Researcher: The target is 4a-hydroxytetrahydrobiopterin dehydratase from Cytophagia, possibly a single domain of it: MMWETKENKLYKKFKFADFTQAIKFINQIAELANLVNHHPSILNNYNVVEIWLCTHDDNNQITAKDHELANMINEIK

The starting antibody Fv, numbered sequentially along each chain, is: VH: QVQLQESGPGLVKPSETLSLTCAVSGYSINRKYYLGWIRQPPGKGLEWIGSIYGLRRTNYNPSLKSRVTISVDTSKNQFSLKLSSVTAADTAVYYCAGRLLELYYEENWGQGTLVTVSS VL: QSVLTQPPSVSAAPGQKVTISCSGSSSNIGYSFVSWYQQLPGTAPKKLIYDNSKRLSGIPDRFSGSKSGTSATLGITGLQTGDEADYYCGTLDDKNRWVFGGGTKLEIK

Backbone model:
Amino acid sequence: MMWETKENKLYKKFKFADFTQAIKFINQIAELANLVNHHPSILNNYNVVEIWLCTHDDNNQITAKDHELANMINEIK
Amino acid sequence: QVQLQESGPGLVKPSETLSLTCAVSGYSINRKYYLGWIRQPPGKGLEWIGSIYGLRRTNYNPSLKSRVTISVDTSKNQFSLKLSSVTAADTAVYYCAGRLLELYYEENWGQGTLVTVSS
Amino acid sequence: QSVLTQPPSVSAAPGQKVTISCSGSSSNIGYSFVSWYQQLPGTAPKKLIYDNSKRLSGIPDRFSGSKSGTSATLGITGLQTGDEADYYCGTLDDKNRWVFGGGTKLEIK
Repeated sequence: MMWETKENKLYKKFKFADFTQAIKFINQIAELANLVNHHPSILNNYNVVEIWLCTHDDNNQITAKDHELANMINEIK
Repeated sequence: QVQLQESGPGLVKPSETLSLTCAVSGYSINRKYYLGWIRQPPGKGLEWIGSIYGLRRTNYNPSLKSRVTISVDTSKNQFSLKLSSVTAADTAVYYCAGRLLELYYEENWGQGTLVTVSS
Repeated sequence: QSVLTQPPSVSAAPGQKVTISCSGSSSNIGYSFVSWYQQLPGTAPKKLIYDNSKRLSGIPDRFSGSKSGTSATLGITGLQTGDEADYYCGTLDDKNRWVFGGGTKLEIK
């Protein structure tokens, strides 16, 4: 599933086998977010993780920074 | 100030491996850097070869992926390009470039080095 | 050849303006954001514009950029002889790959 534009943010939903895998994924996102110094909104419900990206410093609009992080998140297995 | 400088042989024989090094000054390469190689055949446009970030996460141009390796040597503050099985089509000016991952809009380029593939 | 399409050349007189087009697809320009580069003869490319329309520090406001759909445009006003260069568009596609235009040669006549 591609990232979609939702209320002026990049959005994607990820589903895992169980909660442990969902939390592992979230920790991998945290590592990437800290490397780029750009942090998403994350909602976790059991085995589902929803991610929203925008650039707060640019009036909460989507920038190339959001797309770069989105692509890096897609590369997490 | 930050400087990147390409180095390596200017002439490579067909079927051999093109090997270039980019020396970085002005910062120490670490996990927070995005580093890349771009080439430009004489009189033609720019072609992205590949990038490395987080010291080991690589992404390569699909048309070159089977022949390309990019790696980092933090002890020498350098990163490298190897392109195997070269042909005359690989003749180009090769540029290295680098930036902090968080500074997605800003990058520094080396001056470029011409590599000619010829017998 | 190049993933993004640019006219091979444009020309104008000093003091006039030009626009340089860059055409792509939904997987690159339509997905992401466009940067513009200037390459003076014998030098490495220099980024002018990022995020479609934002200028890097030190770039004069006579350089402007815009994006519509799968196309982007670089505008240059008040042309000076020092603007004679090759200009490239570039973007990050939906597979985290950098793609460039074929370049546009600007001649000041």

Modeller: Every structure and every effect on binding here is computed, not measured.

Researcher: The first mutant combines VH R31E and VL V34I. VH R31, in CDR-H1, forms a salt bridge with target E31 and rests against target L35. VL V34 has no consistent contact. What happens?

Modeller: The calculation favors the pair over the start, so it becomes the working design. VH E31 gives up the salt bridge but stays against target L35, which VH Y53 now touches too. VL I34 remains out of contact. The bridge seems dispensable, though neither edit can be credited alone.

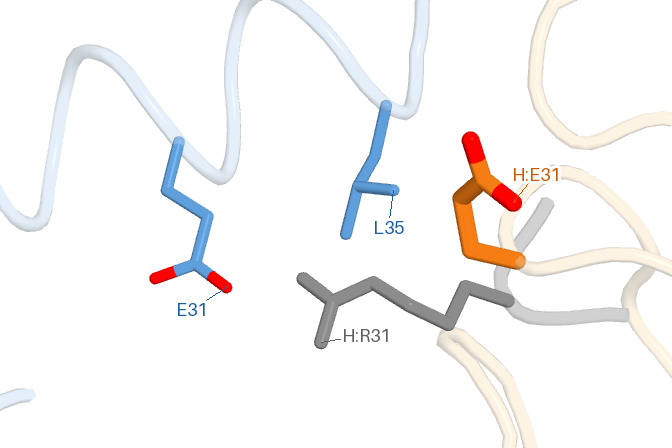
VH R31E beside target E31 and L35, with the old side chain gray, the new one orange and target residues blue. Throughout, dashed lines are the polar contacts of just the one model drawn; some don't hold up in repeat predictions, and the text doesn't count them.

Researcher: In CDR-H3, VH Y104 lies against target A64 and K65. What does Y104R do?

Modeller: It brings a large predicted loss. Arginine reaches the same residues, but hydrogen bonds from VH E102 to target K65 and from VL D51 to the target A64 backbone disappear, as does VL L92's contact with target E68. A positive charge beside lysine probably replaces the ring poorly, unsettling its neighbors.

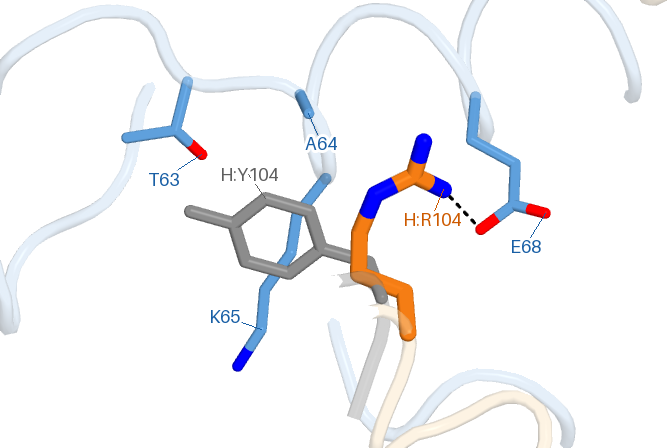
VH Y104R with target T63, A64, K65 and E68.

Researcher: VL F33, in CDR-L1, covers target I62, T63, A64 and H67. How does F33E fare?

Modeller: It is disfavored by the calculation. Glutamate hydrogen-bonds to target H67 but no longer reaches I62, and VL S32 replaces VL Y31 against that histidine. The new bond likely cannot repay the loss of a broad nonpolar face and the cost of partly burying a charge.

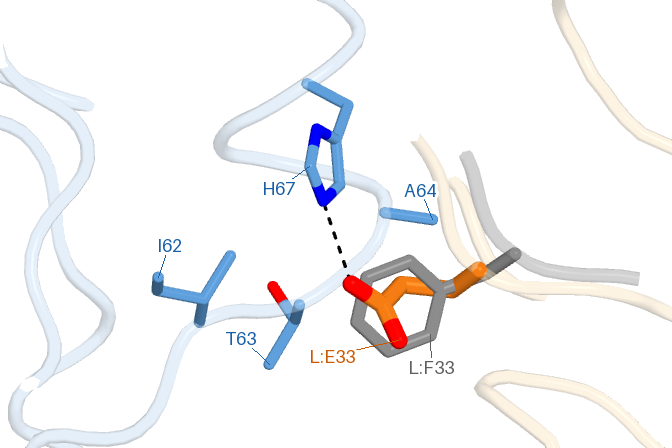
VL F33E with target I62, T63, A64 and H67.

Researcher: VH L101 in CDR-H3 nestles against target L35 and V36. What about L101F?

Modeller: That is a predicted loss. Phenylalanine keeps both contacts and adds target E68 and M72, yet the bond from VH E102's backbone to target K65 goes. The bigger ring may nudge the loop out of position.

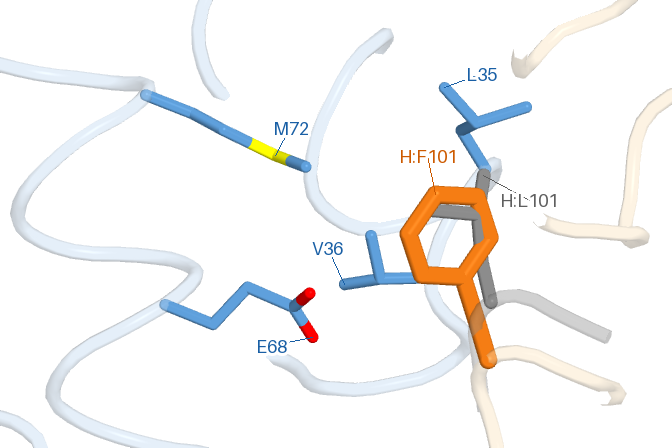
VH L101F with target L35, V36, E68 and M72.

Researcher: And L101Y, replacing the same VH leucine on target L35 and V36?

Modeller: The calculation disfavors it as well. Tyrosine leaves L35, touches target V36, K65, E68 and M72, and hydrogen-bonds to the backbone of K65 and L69. VH E102 loses its packing against target N37. Both rings reach further while disturbing the next residue, which suggests leucine is the better fit.

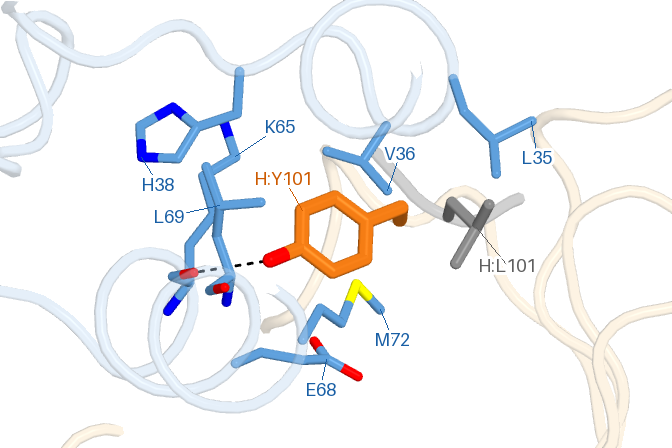
VH L101Y with target L35, V36, H38, K65, E68, L69 and M72.

Researcher: In the working design, VL N96 of CDR-L3 touches target E68 and N71, hydrogen-bonding to the backbone of the first and also to the second. What comes of N96K?

Modeller: A predicted loss. Lysine forms a salt bridge with target E75, and VH E102 picks up target V36, but the asparagine's bonds are gone. VL L92 also leaves target E68, and VL D93 loses its bond to target N71. One exposed bridge probably cannot replace that close polar network.

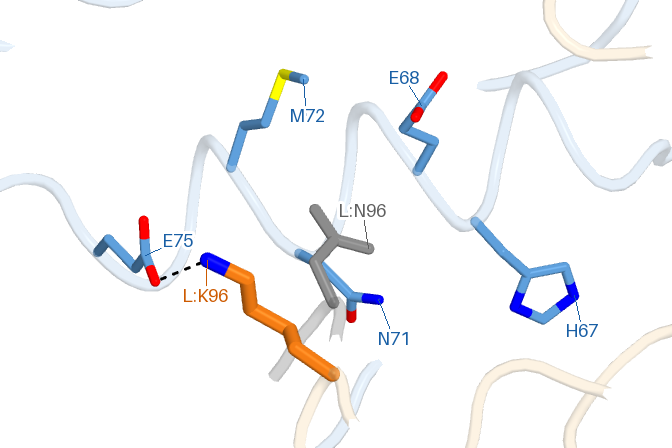
VL N96K with target H67, E68, N71, M72 and E75.

Researcher: VH Y53, in CDR-H2, sits on target L35 and M72. How does Y53R compare?

Modeller: The calculation prefers the working design. Arginine keeps M72 and pairs with target E75, but releases L35. VH L101 also leaves L35, VH R57 loses its salt bridge with target E31, and VL Y31 comes off target H67. The ring appears to suit this nonpolar patch better than a flexible, charged chain.

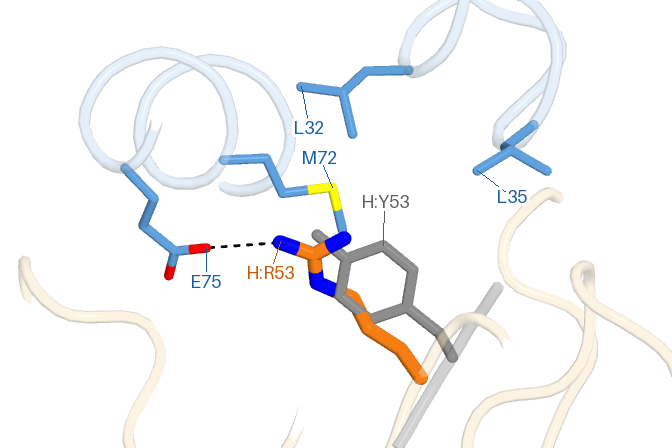
VH Y53R with target L32, L35, M72 and E75.

Researcher: Now take VH E102H with VL K54N. VH E102 contacts target N37 and bonds through its backbone to target K65. VL K54, in CDR-L2, makes a salt bridge with target D58.

Modeller: Together they give a predicted loss. Histidine stays against N37 without the K65 bond, and asparagine finds no lasting partner. Two polar links vanish at once, so either or both could be responsible.

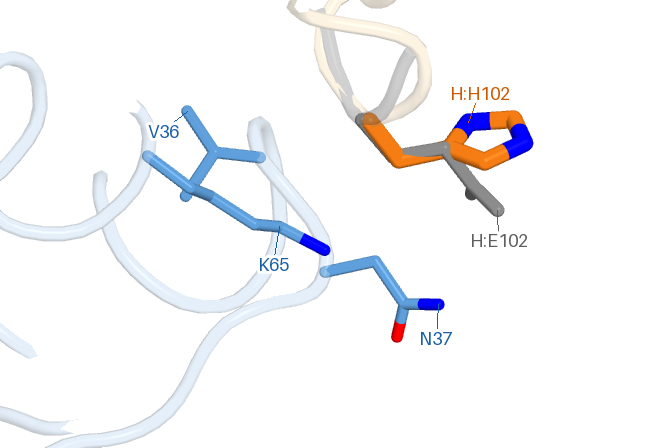
VH E102H with target V36, N37 and K65.

Researcher: What about VH Y104W plus VL N96Y? The tyrosine rests on target A64 and K65, and the asparagine bonds to target E68 and N71.

Modeller: The combination is disfavored by the calculation. Tryptophan keeps both contacts. VL Y96 hydrogen-bonds to target E68 and touches N71 and M72, but lacks the original bonds. VH E102's bond to target K65 goes, along with VL F33's contact with target I62 and VL L92's with target E68. Added bulk may strain the fit, though I cannot say at which site.

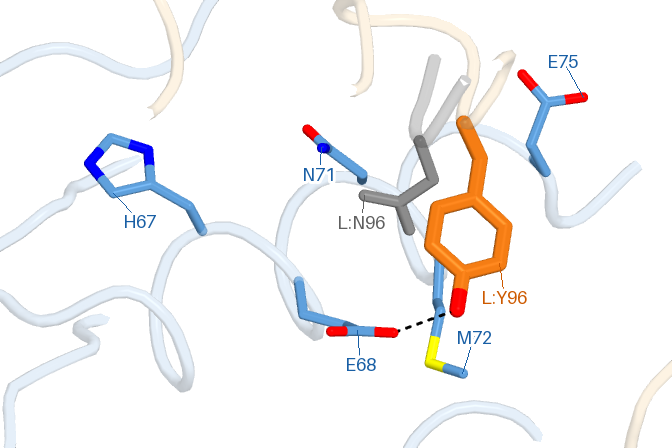
VL N96Y with target H67, E68, N71, M72 and E75.

Researcher: VH G54 in CDR-H2 only grazes target L35. What does G54Y do?

Modeller: The predicted loss is large. This mutant cannot be placed on the target with confidence, so there are no reliable contacts to describe. Perhaps a ring has no room here, or the loop needs a backbone shape that glycine adopts easily.

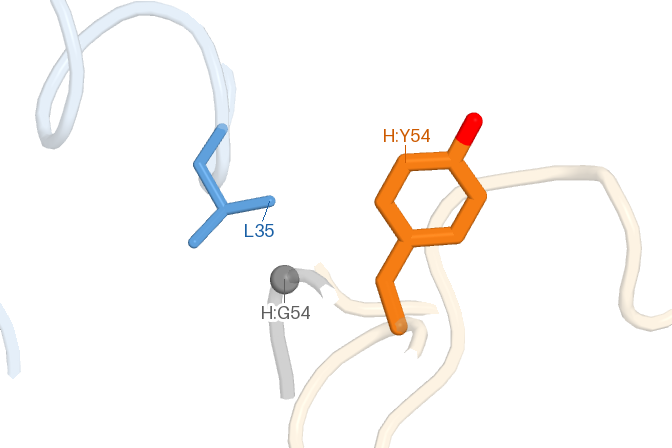
VH G54Y with target L35.

Researcher: VL L92, in CDR-L3, leans on target E68. How about L92Q?

Modeller: This gives a predicted gain and becomes the working design. Glutamine hydrogen-bonds to E68, where leucine could only touch it. An amide of fairly similar size probably suits the carboxylate better, giving it a donor without adding charge.

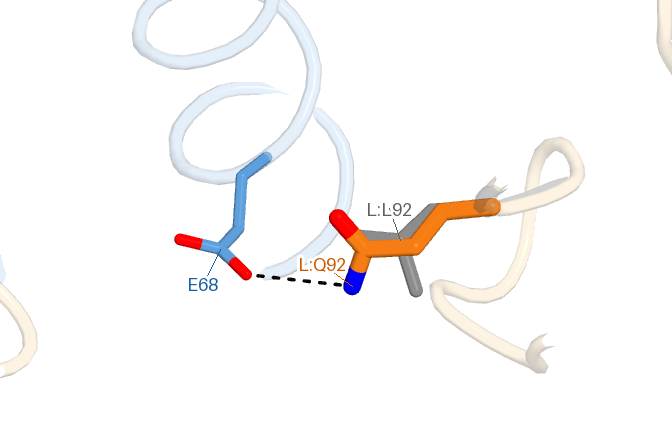
VL L92Q with target E68.

Researcher: Consider VH R56G with VL D94N. The CDR-H2 arginine has no regular target partner, and the CDR-L3 aspartate just brushes target N71.

Modeller: The prediction is essentially unchanged, and the working design stays. Glycine makes no steady contact, and asparagine brushes N71 as before. Both positions seem peripheral, although opposing effects could cancel.

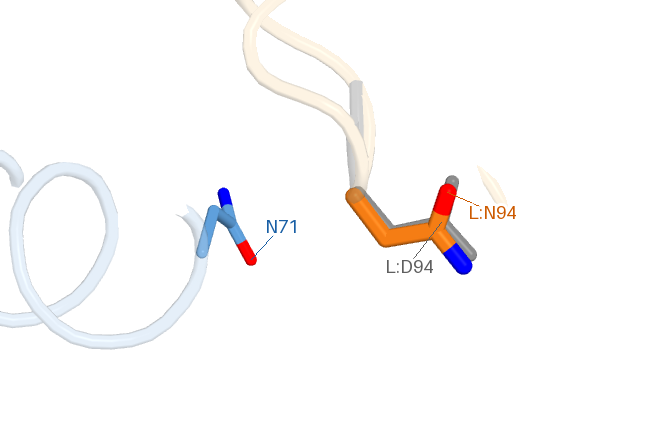
VL D94N with target N71.

Researcher: VH E102 now both touches and hydrogen-bonds to target N37, while its backbone bonds to target K65. What follows from E102I?

Modeller: The calculation strongly disfavors it. Isoleucine still touches N37, but both bonds are lost. Its side chain cannot hydrogen-bond, and its branching may shift the backbone. The histidine mutant also lost the K65 bond, so glutamate plausibly fits this polar spot in a way that neither replacement does.

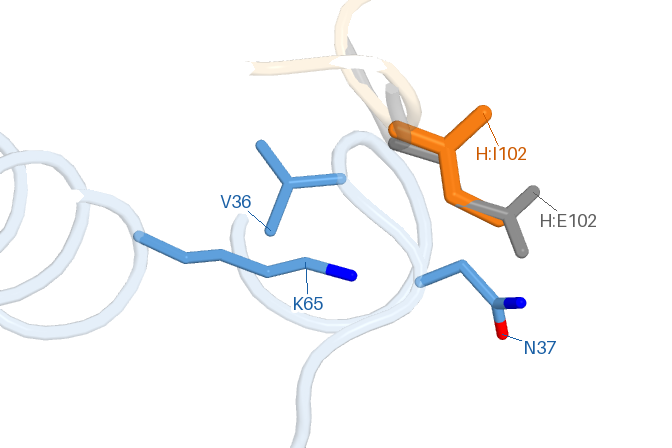
VH E102I with target V36, N37 and K65.

Researcher: VL I29 in CDR-L1 has no persistent contact with the target. What does I29R change?

Modeller: It is favored by the calculation and is carried forward as the working design. Arginine only skims target M2, while VH Y53 loses target L35 and VL Y31 loses its packing and hydrogen bond with target N71. These contacts do not explain the predicted gain. A change in loop shape is possible, but that is a guess.

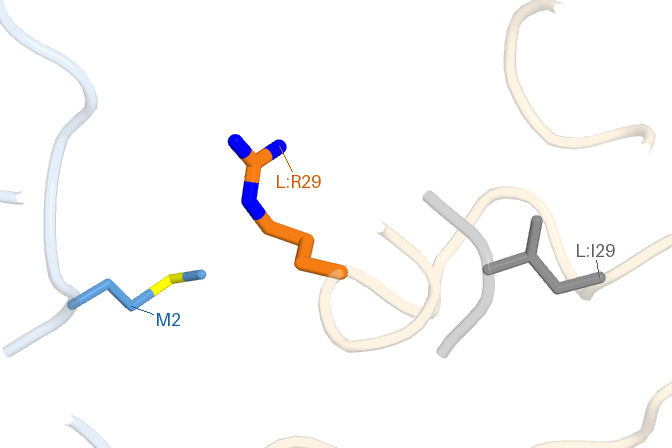
VL I29R with target M2, the old binder overlaid on the new pose.

Researcher: In CDR-L3, VL D93 bonds through its backbone to target N71, and VL K95 lightly touches target N71 and E75. What about D93S with K95Y?

Modeller: The pair produces a large predicted loss. Serine keeps the backbone bond and tyrosine makes the same faint contacts, so the cause is not evident. The original charges may support the loop, or lysine may attract target E75 from a distance, but the two edits cannot be separated.

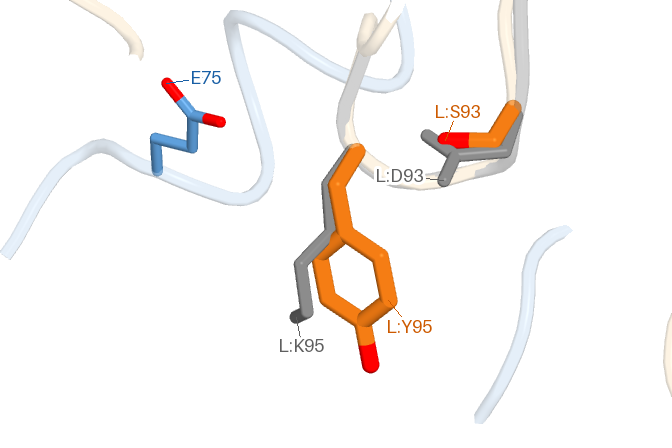
VL K95Y and D93S with target E75.

Researcher: VH E31 lies against target L35, and VH Y53 against target M72. How do E31Y and Y53F do together?

Modeller: The calculation disfavors them. Each new ring keeps its predecessor's contact, leaving no visible explanation. The glutamate's charge or the tyrosine's hydroxyl may matter, or the added ring may fit poorly.

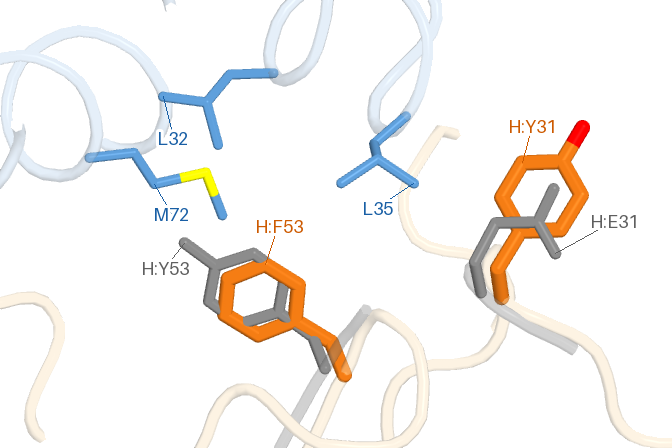
VH Y53F and E31Y with target L32, L35 and M72.

Researcher: VL S32, in CDR-L1, has only a glancing contact with target H67. What about S32G?

Modeller: The calculation finds no appreciable difference, so the serine stays. Glycine keeps the same marginal contact, suggesting that the hydroxyl contributes little.

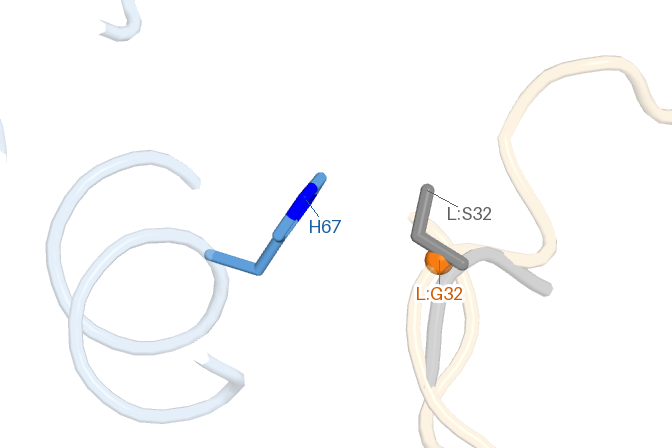
VL S32G with target H67.

Researcher: Which design comes out best overall?

Modeller: The one carrying VH R31E with VL I29R, V34I and L92Q. It shows a large predicted gain over the start and has a confidently modelled interface. Its sequence is: VH: QVQLQESGPGLVKPSETLSLTCAVSGYSINEKYYLGWIRQPPGKGLEWIGSIYGLRRTNYNPSLKSRVTISVDTSKNQFSLKLSSVTAADTAVYYCAGRLLELYYEENWGQGTLVTVSS VL: QSVLTQPPSVSAAPGQKVTISCSGSSSNRGYSFISWYQQLPGTAPKKLIYDNSKRLSGIPDRFSGSKSGTSATLGITGLQTGDEADYYCGTQDDKNRWVFGGGTKLEIK

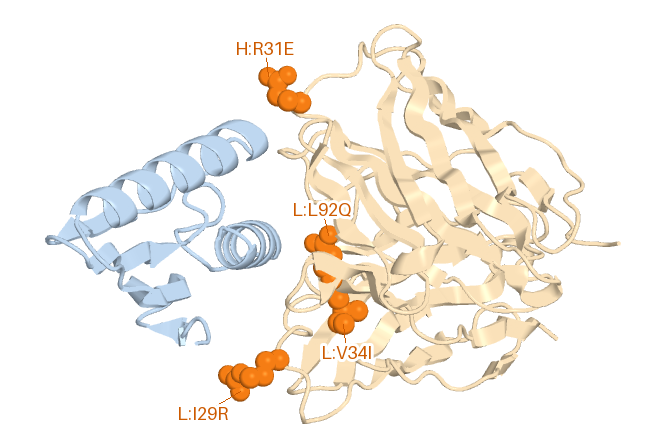
The final complex, with the target pale blue, the binder pale orange and side chains that differ from the start as orange spheres.

Researcher: What does this target want from a binder?

Modeller: The predictions favor well-fitted nonpolar side chains on its mostly helical surface. That means leucine at VH 101 on target L35 and V36, tyrosine at VH 53 on target M72, tyrosine at VH 104 on target A64 and K65, and phenylalanine at VL 33 across target I62, T63, A64 and H67.

Around those, they favor precise polar partners: amides at VL 92 and 96 for target E68 and N71, and glutamate at VH 102 by target N37 and K65. The best model also has salt bridges from VH R57, VH R99 and VL K54 to target E31, E68 and D58, respectively, and hydrogen bonds from VL D51 to target A64 and VL D93 to target N71, though none was tested alone. Arginine at VL 29 is favored for unclear reasons.

The predictions argue against swapping the contacting rings for charges, putting rings at VH 54 or 101, replacing VL D93 and K95 together, and reaching for target E75 at the expense of existing contacts. Extra contacts tend to be disfavored when they disturb the hydrogen bonds around them.